Q: The starting design is a 91-residue minibinder against a DUF2188 domain-containing protein from Lysobacter.

Target: MSTLTTIYEVVPHASRCWRLRINGAHEIAFPNRDIARAAARVRARRQNQDTGGHTEVWVERLDGRMDREAVFVGRPGYGWAAEWRRQ

Starting design: NRFEGRRSMEEAIRIARRVRRRLWPGASPESVLFFAAYLRALDVEDPEAFERLLRLIDEDPEEGRRFDDRQSRKRGELAEEVLEEFLDALA

Computed backbone of the complex, before any changes:
């Protein structure tokens, strides 16, 4: 089960690869930036959809600063609302 | 599957592993499945680009890396769409 907030970060990695880092941990190195970015965006969107949790995707710029490229706004009371719809 | 083409997912995985070894040795083994799904879709969308990548991994790996990066950048929306379908298939 995911947490209420999950930050997906796409950062450069040695050997010309790009890492997807999730809440500062669980790093996966992808072949290139655009595949890593796509994976981050897809996973963040789906986690928000499935859990109601807030997710964001941050991608490192060439100058080392991080851009927030996507935000999937969390839904307060998601579990409560989901249970209510099943009734 | 709109990305279903002439190659099986098993064949796509074998190709992705070879591309990883030749072009992206630092990439995690876990990324191979995502990359394979992307490459299979690339073969459907632009077979000429796919074949060129296969030639470059042996003949000129530096240009292969640059070419792969350009293709991935050019097709960012394809990558997202493919990964969505891939994750749906795993669910």
């Amino acid at each position: 089960m995911s947490t209420l907030t999950t930050i997906y970060e796409v950062v450069p990695h040695a050997s010309r690869c790009w890492r997807l880092r999730i809440n500062g941990a669980h790093e996966i190195a992808f072949p290139n930036r655009d595949i890593a970015r796509a994976a981050a965006r897809v996973r963040a969107r789906r986690q928000n959809q499935d859990t109601g949790g807030h997710t964001e995707v941050w991608v490192e710029r060439l100058d080392g600063r991080m851009d927030r490229e996507a935000v999937f706004v969390g839904r307060p009371g998601y579990g409560w609302a989901a249970e209510w719809r099943r009734q | 599957n709109r990305f279903e083409g002439r190659r099986s997912m098993e064949e796509a995985i074998r190709i992705a592993r070879r591309v990883r070894r030749r072009l992206w040795p630092g990439a995690s083994p876990e990324s191979v499945l995502f990359f394979a799904a992307y490459l299979r879709a690339l073969d459907v969308e632009d077979p000429e680009a796919f074949e060129r990548l296969l030639r470059l991994i042996d003949e000129d790996p530096e240009e292969g890396r640059r070419f792969d990066d350009r293709q991935s950048r050019k097709r960012g929306e394809l990558a997202e769409e493919v990964l969505e379908e891939f994750l749906d298939a795993l669910a």

How does it sit on the target?

A: Every structure and every change in binding here is a computed prediction, with no measurement behind it. A binder loop and helix 2 lie against the target's I28 to I35 stretch, with binder S28 hydrogen-bonded, backbone to backbone, to target strand residue A29. The binder's long helix 4 runs from target R16 to a target helix, where binder E80, E84 and D88 form salt bridges with the cluster of R41, R45 and R46.

Q: Call the best design so far the parent. What does the binder mutation W24K do to it?

A: W24, in the loop, rests against target R16, C17, P31 and N32. The mutant scores below the parent and cannot be placed reliably on the target. Lysine probably makes a poor substitute for a broad ring here, and it brings positive charge near target R16.

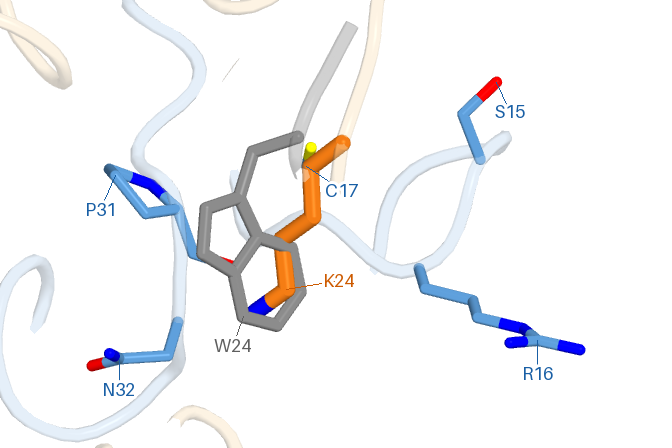
W24K laid onto the parent's pose near target S15, R16, C17, P31 and N32, with the old side chain gray, the new one orange and target residues blue. In every panel, a dashed line is a polar contact in that particular model; the text goes by what most predictions agree on, which may be fewer bonds.

Q: What about G26V, in the same loop?

A: G26 only grazes target H13, S15, C17 and A29. Valine comes out behind in the prediction, with an uncertain binding mode. Its branched side chain may crowd the site or resist a backbone shape that glycine adopts easily.

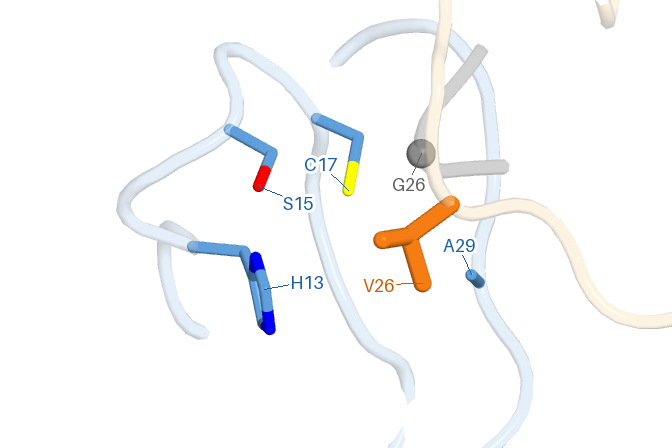
G26V beside target H13, S15, C17 and A29.

Q: How does L83T fare in helix 4?

A: L83 sits on a nonpolar patch formed by target A38, A39 and V42. The mutant scores about level with the parent, so leucine stays. Threonine touches only V42. Elsewhere, binder W24 gains a hydrogen bond to the backbone of target P31, binder R73 approaches the like-charged target R33, and binder E80 loses its salt bridge to target R45. Full coverage of the patch seems dispensable.

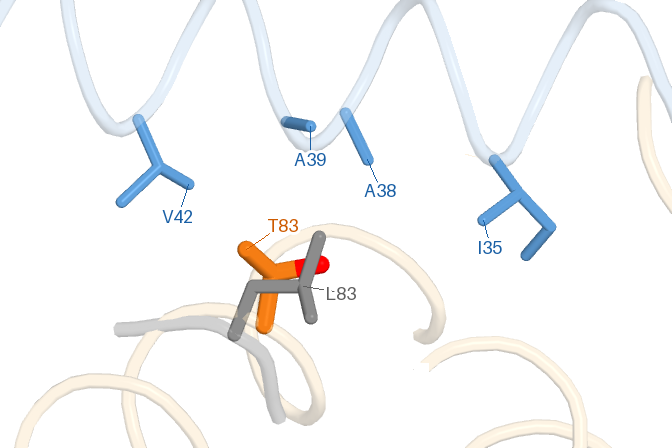
L83T with target I35, A38, A39 and V42.

Q: And Y38W, in helix 2?

A: Y38 leans on target I35. Tryptophan scores below it, and no dependable pose emerges. The larger, rigid double ring may be hard to fit against that isoleucine.

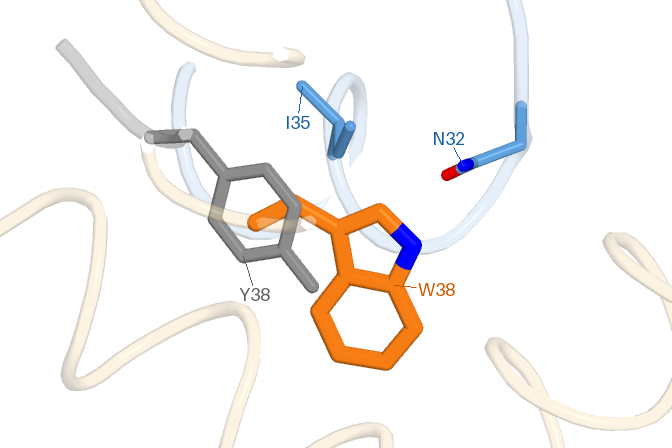
Y38W near target N32 and I35.

Q: Back at binder position 83, what happens with L83F?

A: The parent's leucine covers target A38, A39 and V42. Phenylalanine comes out neither ahead nor behind and is not kept. It holds those contacts and also reaches target I35. Since threonine and phenylalanine both match leucine, the position looks tolerant, and extra contact need not improve predicted binding.

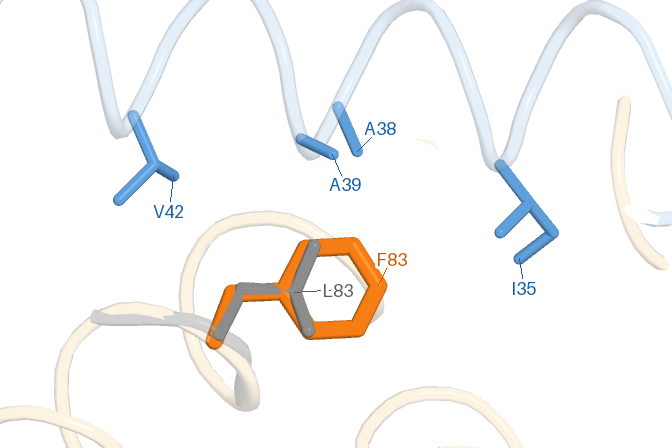
L83F with target I35, A38, A39 and V42.

Q: What does F34A do?

A: F34, in binder helix 2, lies against target F30. The mutant comes out far ahead in the prediction and becomes the parent. Alanine still touches F30, while binder W24 loses contact with target R16 and N32. No new contact explains the gain. One possibility is that the phenylalanine is too bulky for helix 2 to settle comfortably against the target.

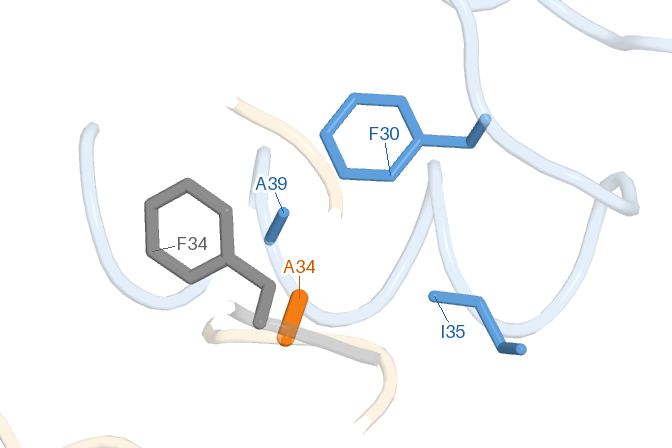
F34A with target F30, I35 and A39.

Q: With F34A in place, what about S72Y?

A: In this parent, S72 of helix 4 hydrogen-bonds to target D34. The mutant scores far below the parent, and its placement is unreliable. Tyrosine also has a hydroxyl, but at the end of a large ring, so it probably overshoots a polar partner that serine reaches at close range.

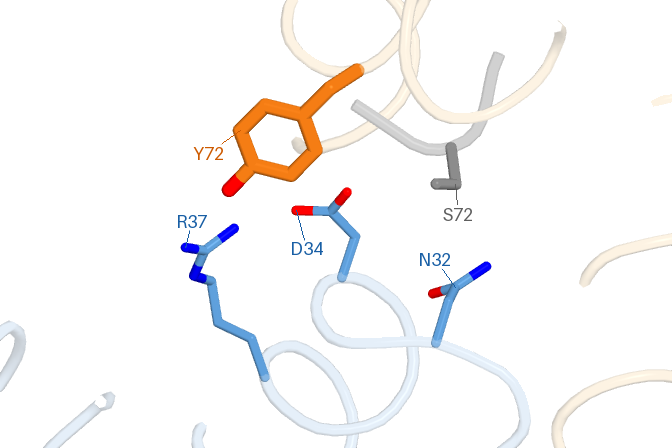
S72Y laid onto the parent's pose, near target N32, D34 and R37.

Q: How does W24Y compare?

A: W24 now contacts target C17 and P31. Tyrosine scores above it and is carried forward, making the parent W24Y/F34A. Y24 touches only P31, and binder A34 loses its contact with target F30, so the contacts alone do not account for the improvement. Aromatic rings often stack well on proline. Given the result for lysine, this site may prefer a ring, with the smaller one fitting more easily.

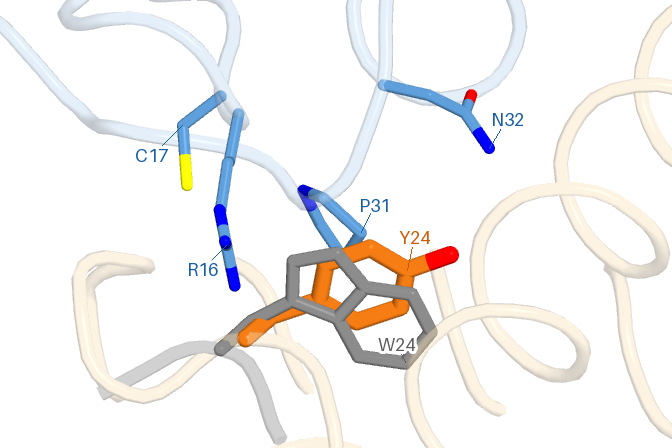
W24Y with target R16, C17, P31 and N32.

Q: What comes of D68F?

A: D68, in helix 4, only brushes target N32 in this parent. The prediction is essentially unchanged, and aspartate stays. F68 lies against target I35. Binder Y38 gains contact with target A38 and a hydrogen bond to the backbone of target D34, while binder D69 trades its closeness to that negatively charged D34 for a hydrogen bond to target N32. However, binder F35 and R73 lose contact with target I35 and D34, respectively. The gains and losses may cancel.

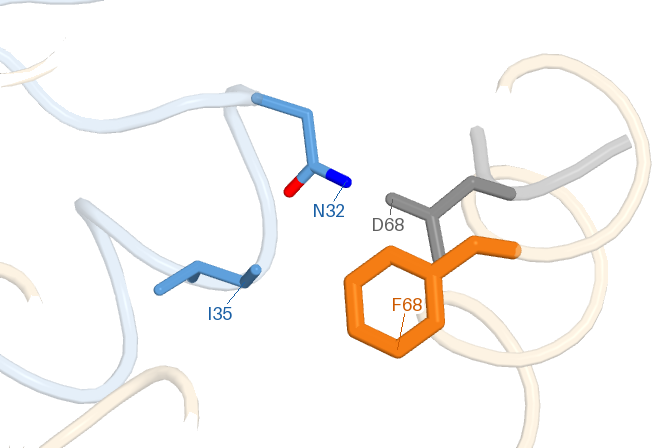
D68F near target N32 and I35.

Q: And S31L, in helix 2?

A: S31 sits against target F30. Leucine comes out far behind, leaving no trustworthy model of the complex. A nonpolar side chain would normally suit an aromatic neighbor, so lack of room is the likelier problem.

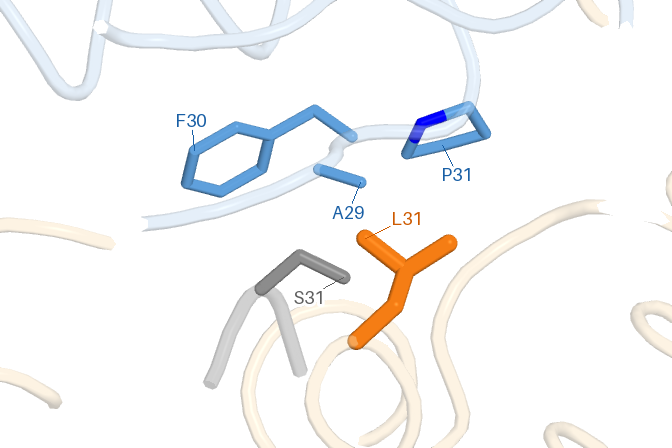
S31L beside target A29, F30 and P31.

Q: What about an aromatic residue there, S31W?

A: This replaces the same serine contact with target F30. The mutant scores far below the parent and has no well-defined pose. Ring stacking takes space, and tryptophan probably pushes helix 2 away from the target strand.

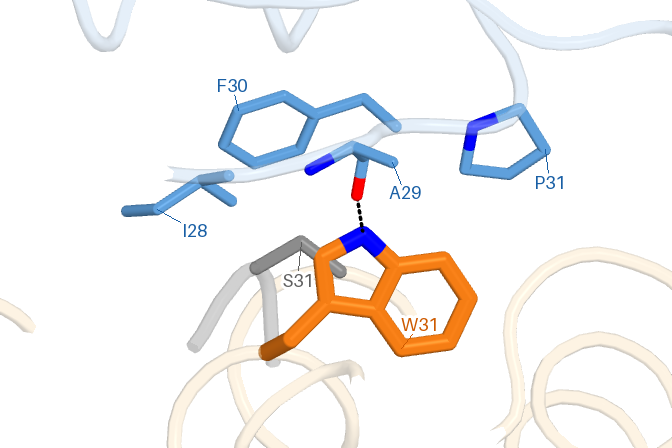
S31W beside target I28, A29, F30 and P31.

Q: In the loop, how does G26S do?

A: Here G26 makes only glancing contact with target C17 and A29. Serine scores about the same, so the parent keeps glycine. The new side chain touches those residues just as lightly. Taken with valine, this suggests that a small residue fits but has little to gain.

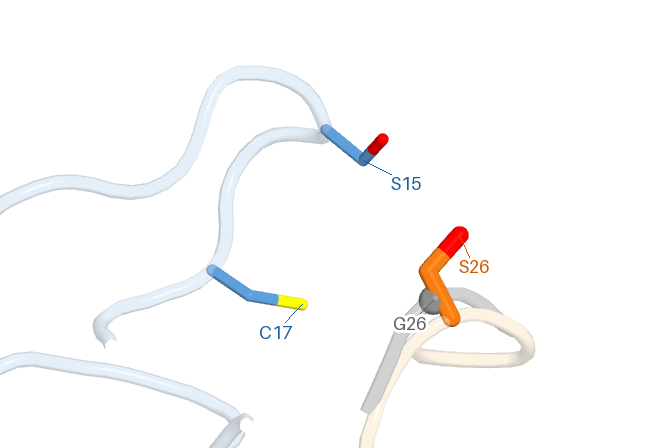
G26S near target S15 and C17.

Q: What is the prediction for S31F?

A: The parent still has S31 next to target F30. Phenylalanine falls far behind, and the binder's position becomes uncertain. Leucine, tryptophan and phenylalanine all point to a tight spot, although each also removes the serine hydroxyl, so size and polarity are not cleanly separated.

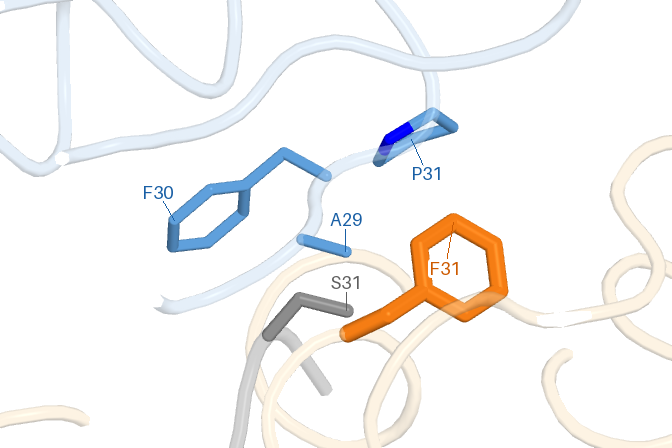
S31F beside target A29, F30 and P31.

Q: Near the binder's C-terminus, what does D88F do?

A: D88 forms a salt bridge with target R46. The mutant scores far below the parent. Phenylalanine hardly reaches R46, and the lost charge pair is the likely cause. Contacts also shift farther away: binder Y24 picks up target C17, binder D68 replaces S72 in hydrogen-bonding to target N32, and target D34 meets binder S72 in place of D69 and R73. These shifts evidently do not compensate.

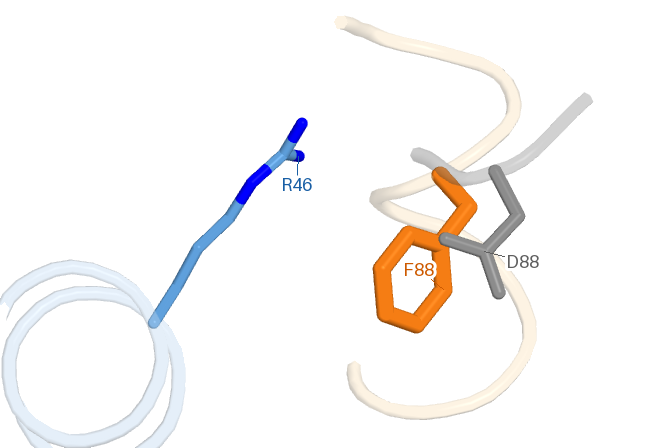
D88F with target R46.

Q: How about E30I?

A: Binder E30, in helix 2, lies against target I28. Isoleucine comes out far behind in the prediction, with no reliable pose to show why. Pairing it with another isoleucine sounds reasonable, but its branch next to the backbone may fit poorly where glutamate can lie along the surface and turn its charge toward water.

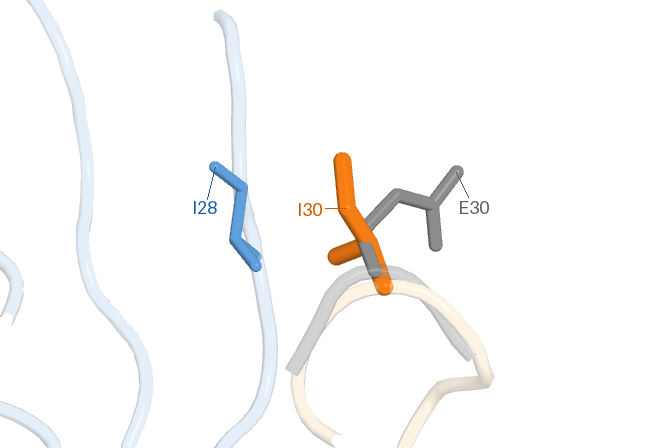
E30I with target I28.

Q: What happens with Y38M?

A: Y38 rests on target I35. Methionine scores above tyrosine, and the parent becomes W24Y/F34A/Y38M. M38 contacts target D34 as well as I35, and binder A34 regains its contact with target F30. A slim, flexible side chain probably follows this surface better than a rigid ring, which also fits the result for tryptophan.

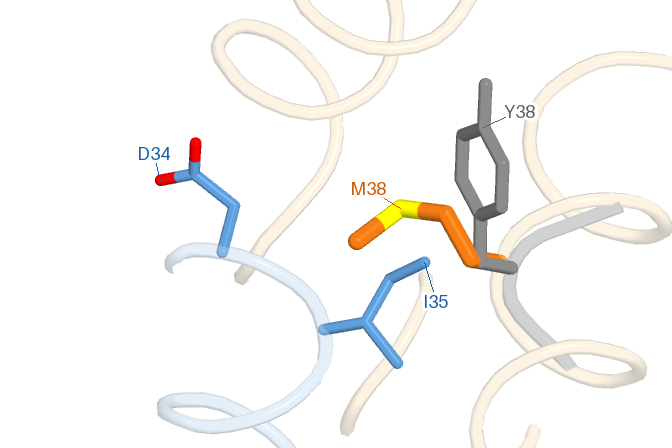
Y38M with target D34 and I35.

Q: And E80D, in helix 4?

A: E80 lies across target A38, R41 and V42 and forms salt bridges with R41 and R45. The mutant scores far below the parent. Aspartate holds on to R41 alone. Binder L83 gains contact with target A38 and A39, and binder D69 moves clear of target D34, but binder M38 and E84 no longer pack against target D34 and R46, respectively. With the charge unchanged, reach probably matters: glutamate's extra methylene lets it span the arginines and cover the nonpolar surface nearby.

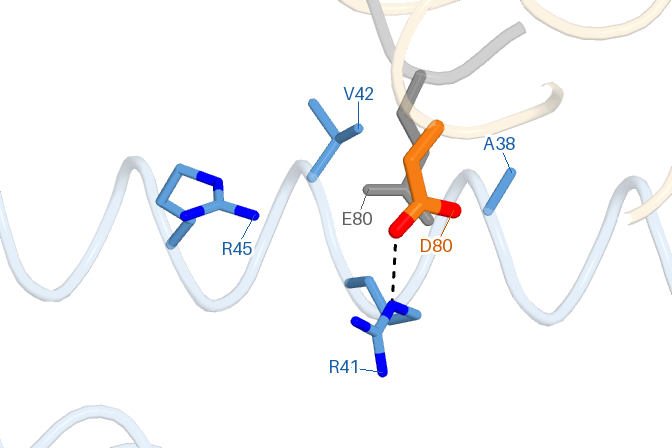
E80D with target A38, R41, V42 and R45.

Q: How does D88Q fare?

A: D88 is still paired with target R46. Glutamine comes out behind in the prediction and only skims that arginine. It is polar but neutral, so together with phenylalanine it suggests that the negative charge is what counts here.

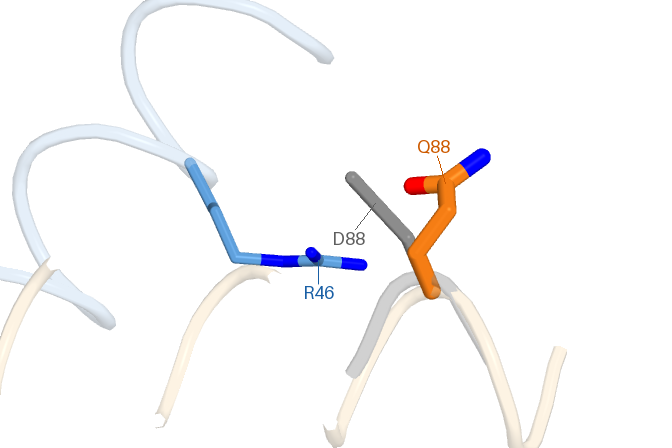
D88Q with target R46.

Q: What does R65T do?

A: R65, in binder helix 4, sits close to target R16, another positive charge. Threonine scores far below arginine, and the mutant cannot be positioned with confidence. The contacts do not explain this, since removing a repulsion should help. Threonine may weaken the helix, or R65 may support the binder's own fold.

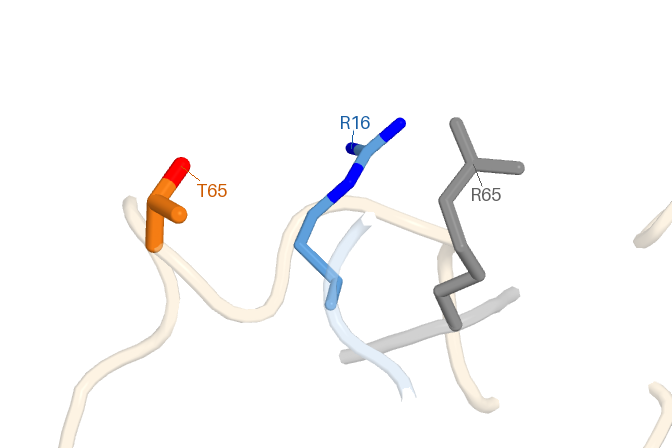
R65T laid onto the parent's pose, near target R16.

Q: Which design comes out best overall?

A: W24Y/F34A/Y38M, which scores far above the starting design and has a confidently predicted interface. F34A gives the largest step.

Its sequence: NRFEGRRSMEEAIRIARRVRRRLYPGASPESVLAFAAMLRALDVEDPEAFERLLRLIDEDPEEGRRFDDRQSRKRGELAEEVLEEFLDALA

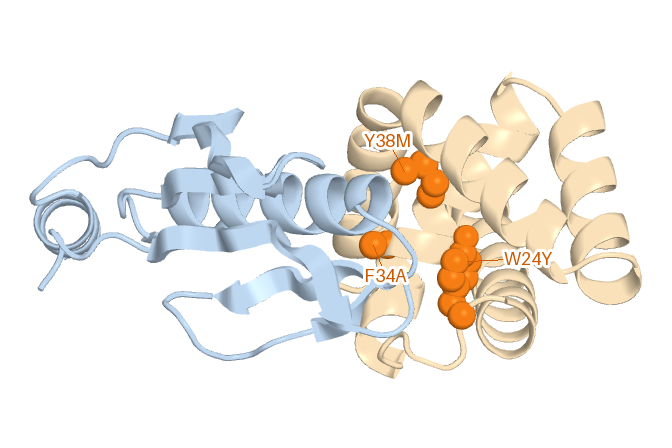
The whole final complex, with the target pale blue, the binder pale orange and the side chains of W24Y/F34A/Y38M as orange spheres.

Q: So what does this target want from a binder?

A: The predictions favor a close, uncrowded fit around target I28 to I35, where binder S28 pairs with the backbone of target A29 and binder F35 covers target P31 and I35. Facing target F30, they favor small side chains: serine at binder position 31 and alanine at 34. Tyrosine at binder position 24 suits target P31, and flexible methionine at 38 suits target D34 and I35. Binder position 26 accepts glycine or serine, and 72 appears to need something short and polar.

Opposite target R41, R45 and R46, the predictions favor acidic residues with enough reach, particularly glutamate at binder position 80 and aspartate at 88. Binder E84 joins that network, though no mutant tests it. Binder positions 68 and 83 tolerate the substitutions tried.

In the binder, the predictions argue against bulk at 31, 34 and 72, lysine at 24, valine at 26, tryptophan at 38, a shorter acid at 80 and a neutral residue at 88. They also favor keeping E30 over isoleucine and R65 over threonine, even though the neighboring target residues make those swaps look attractive.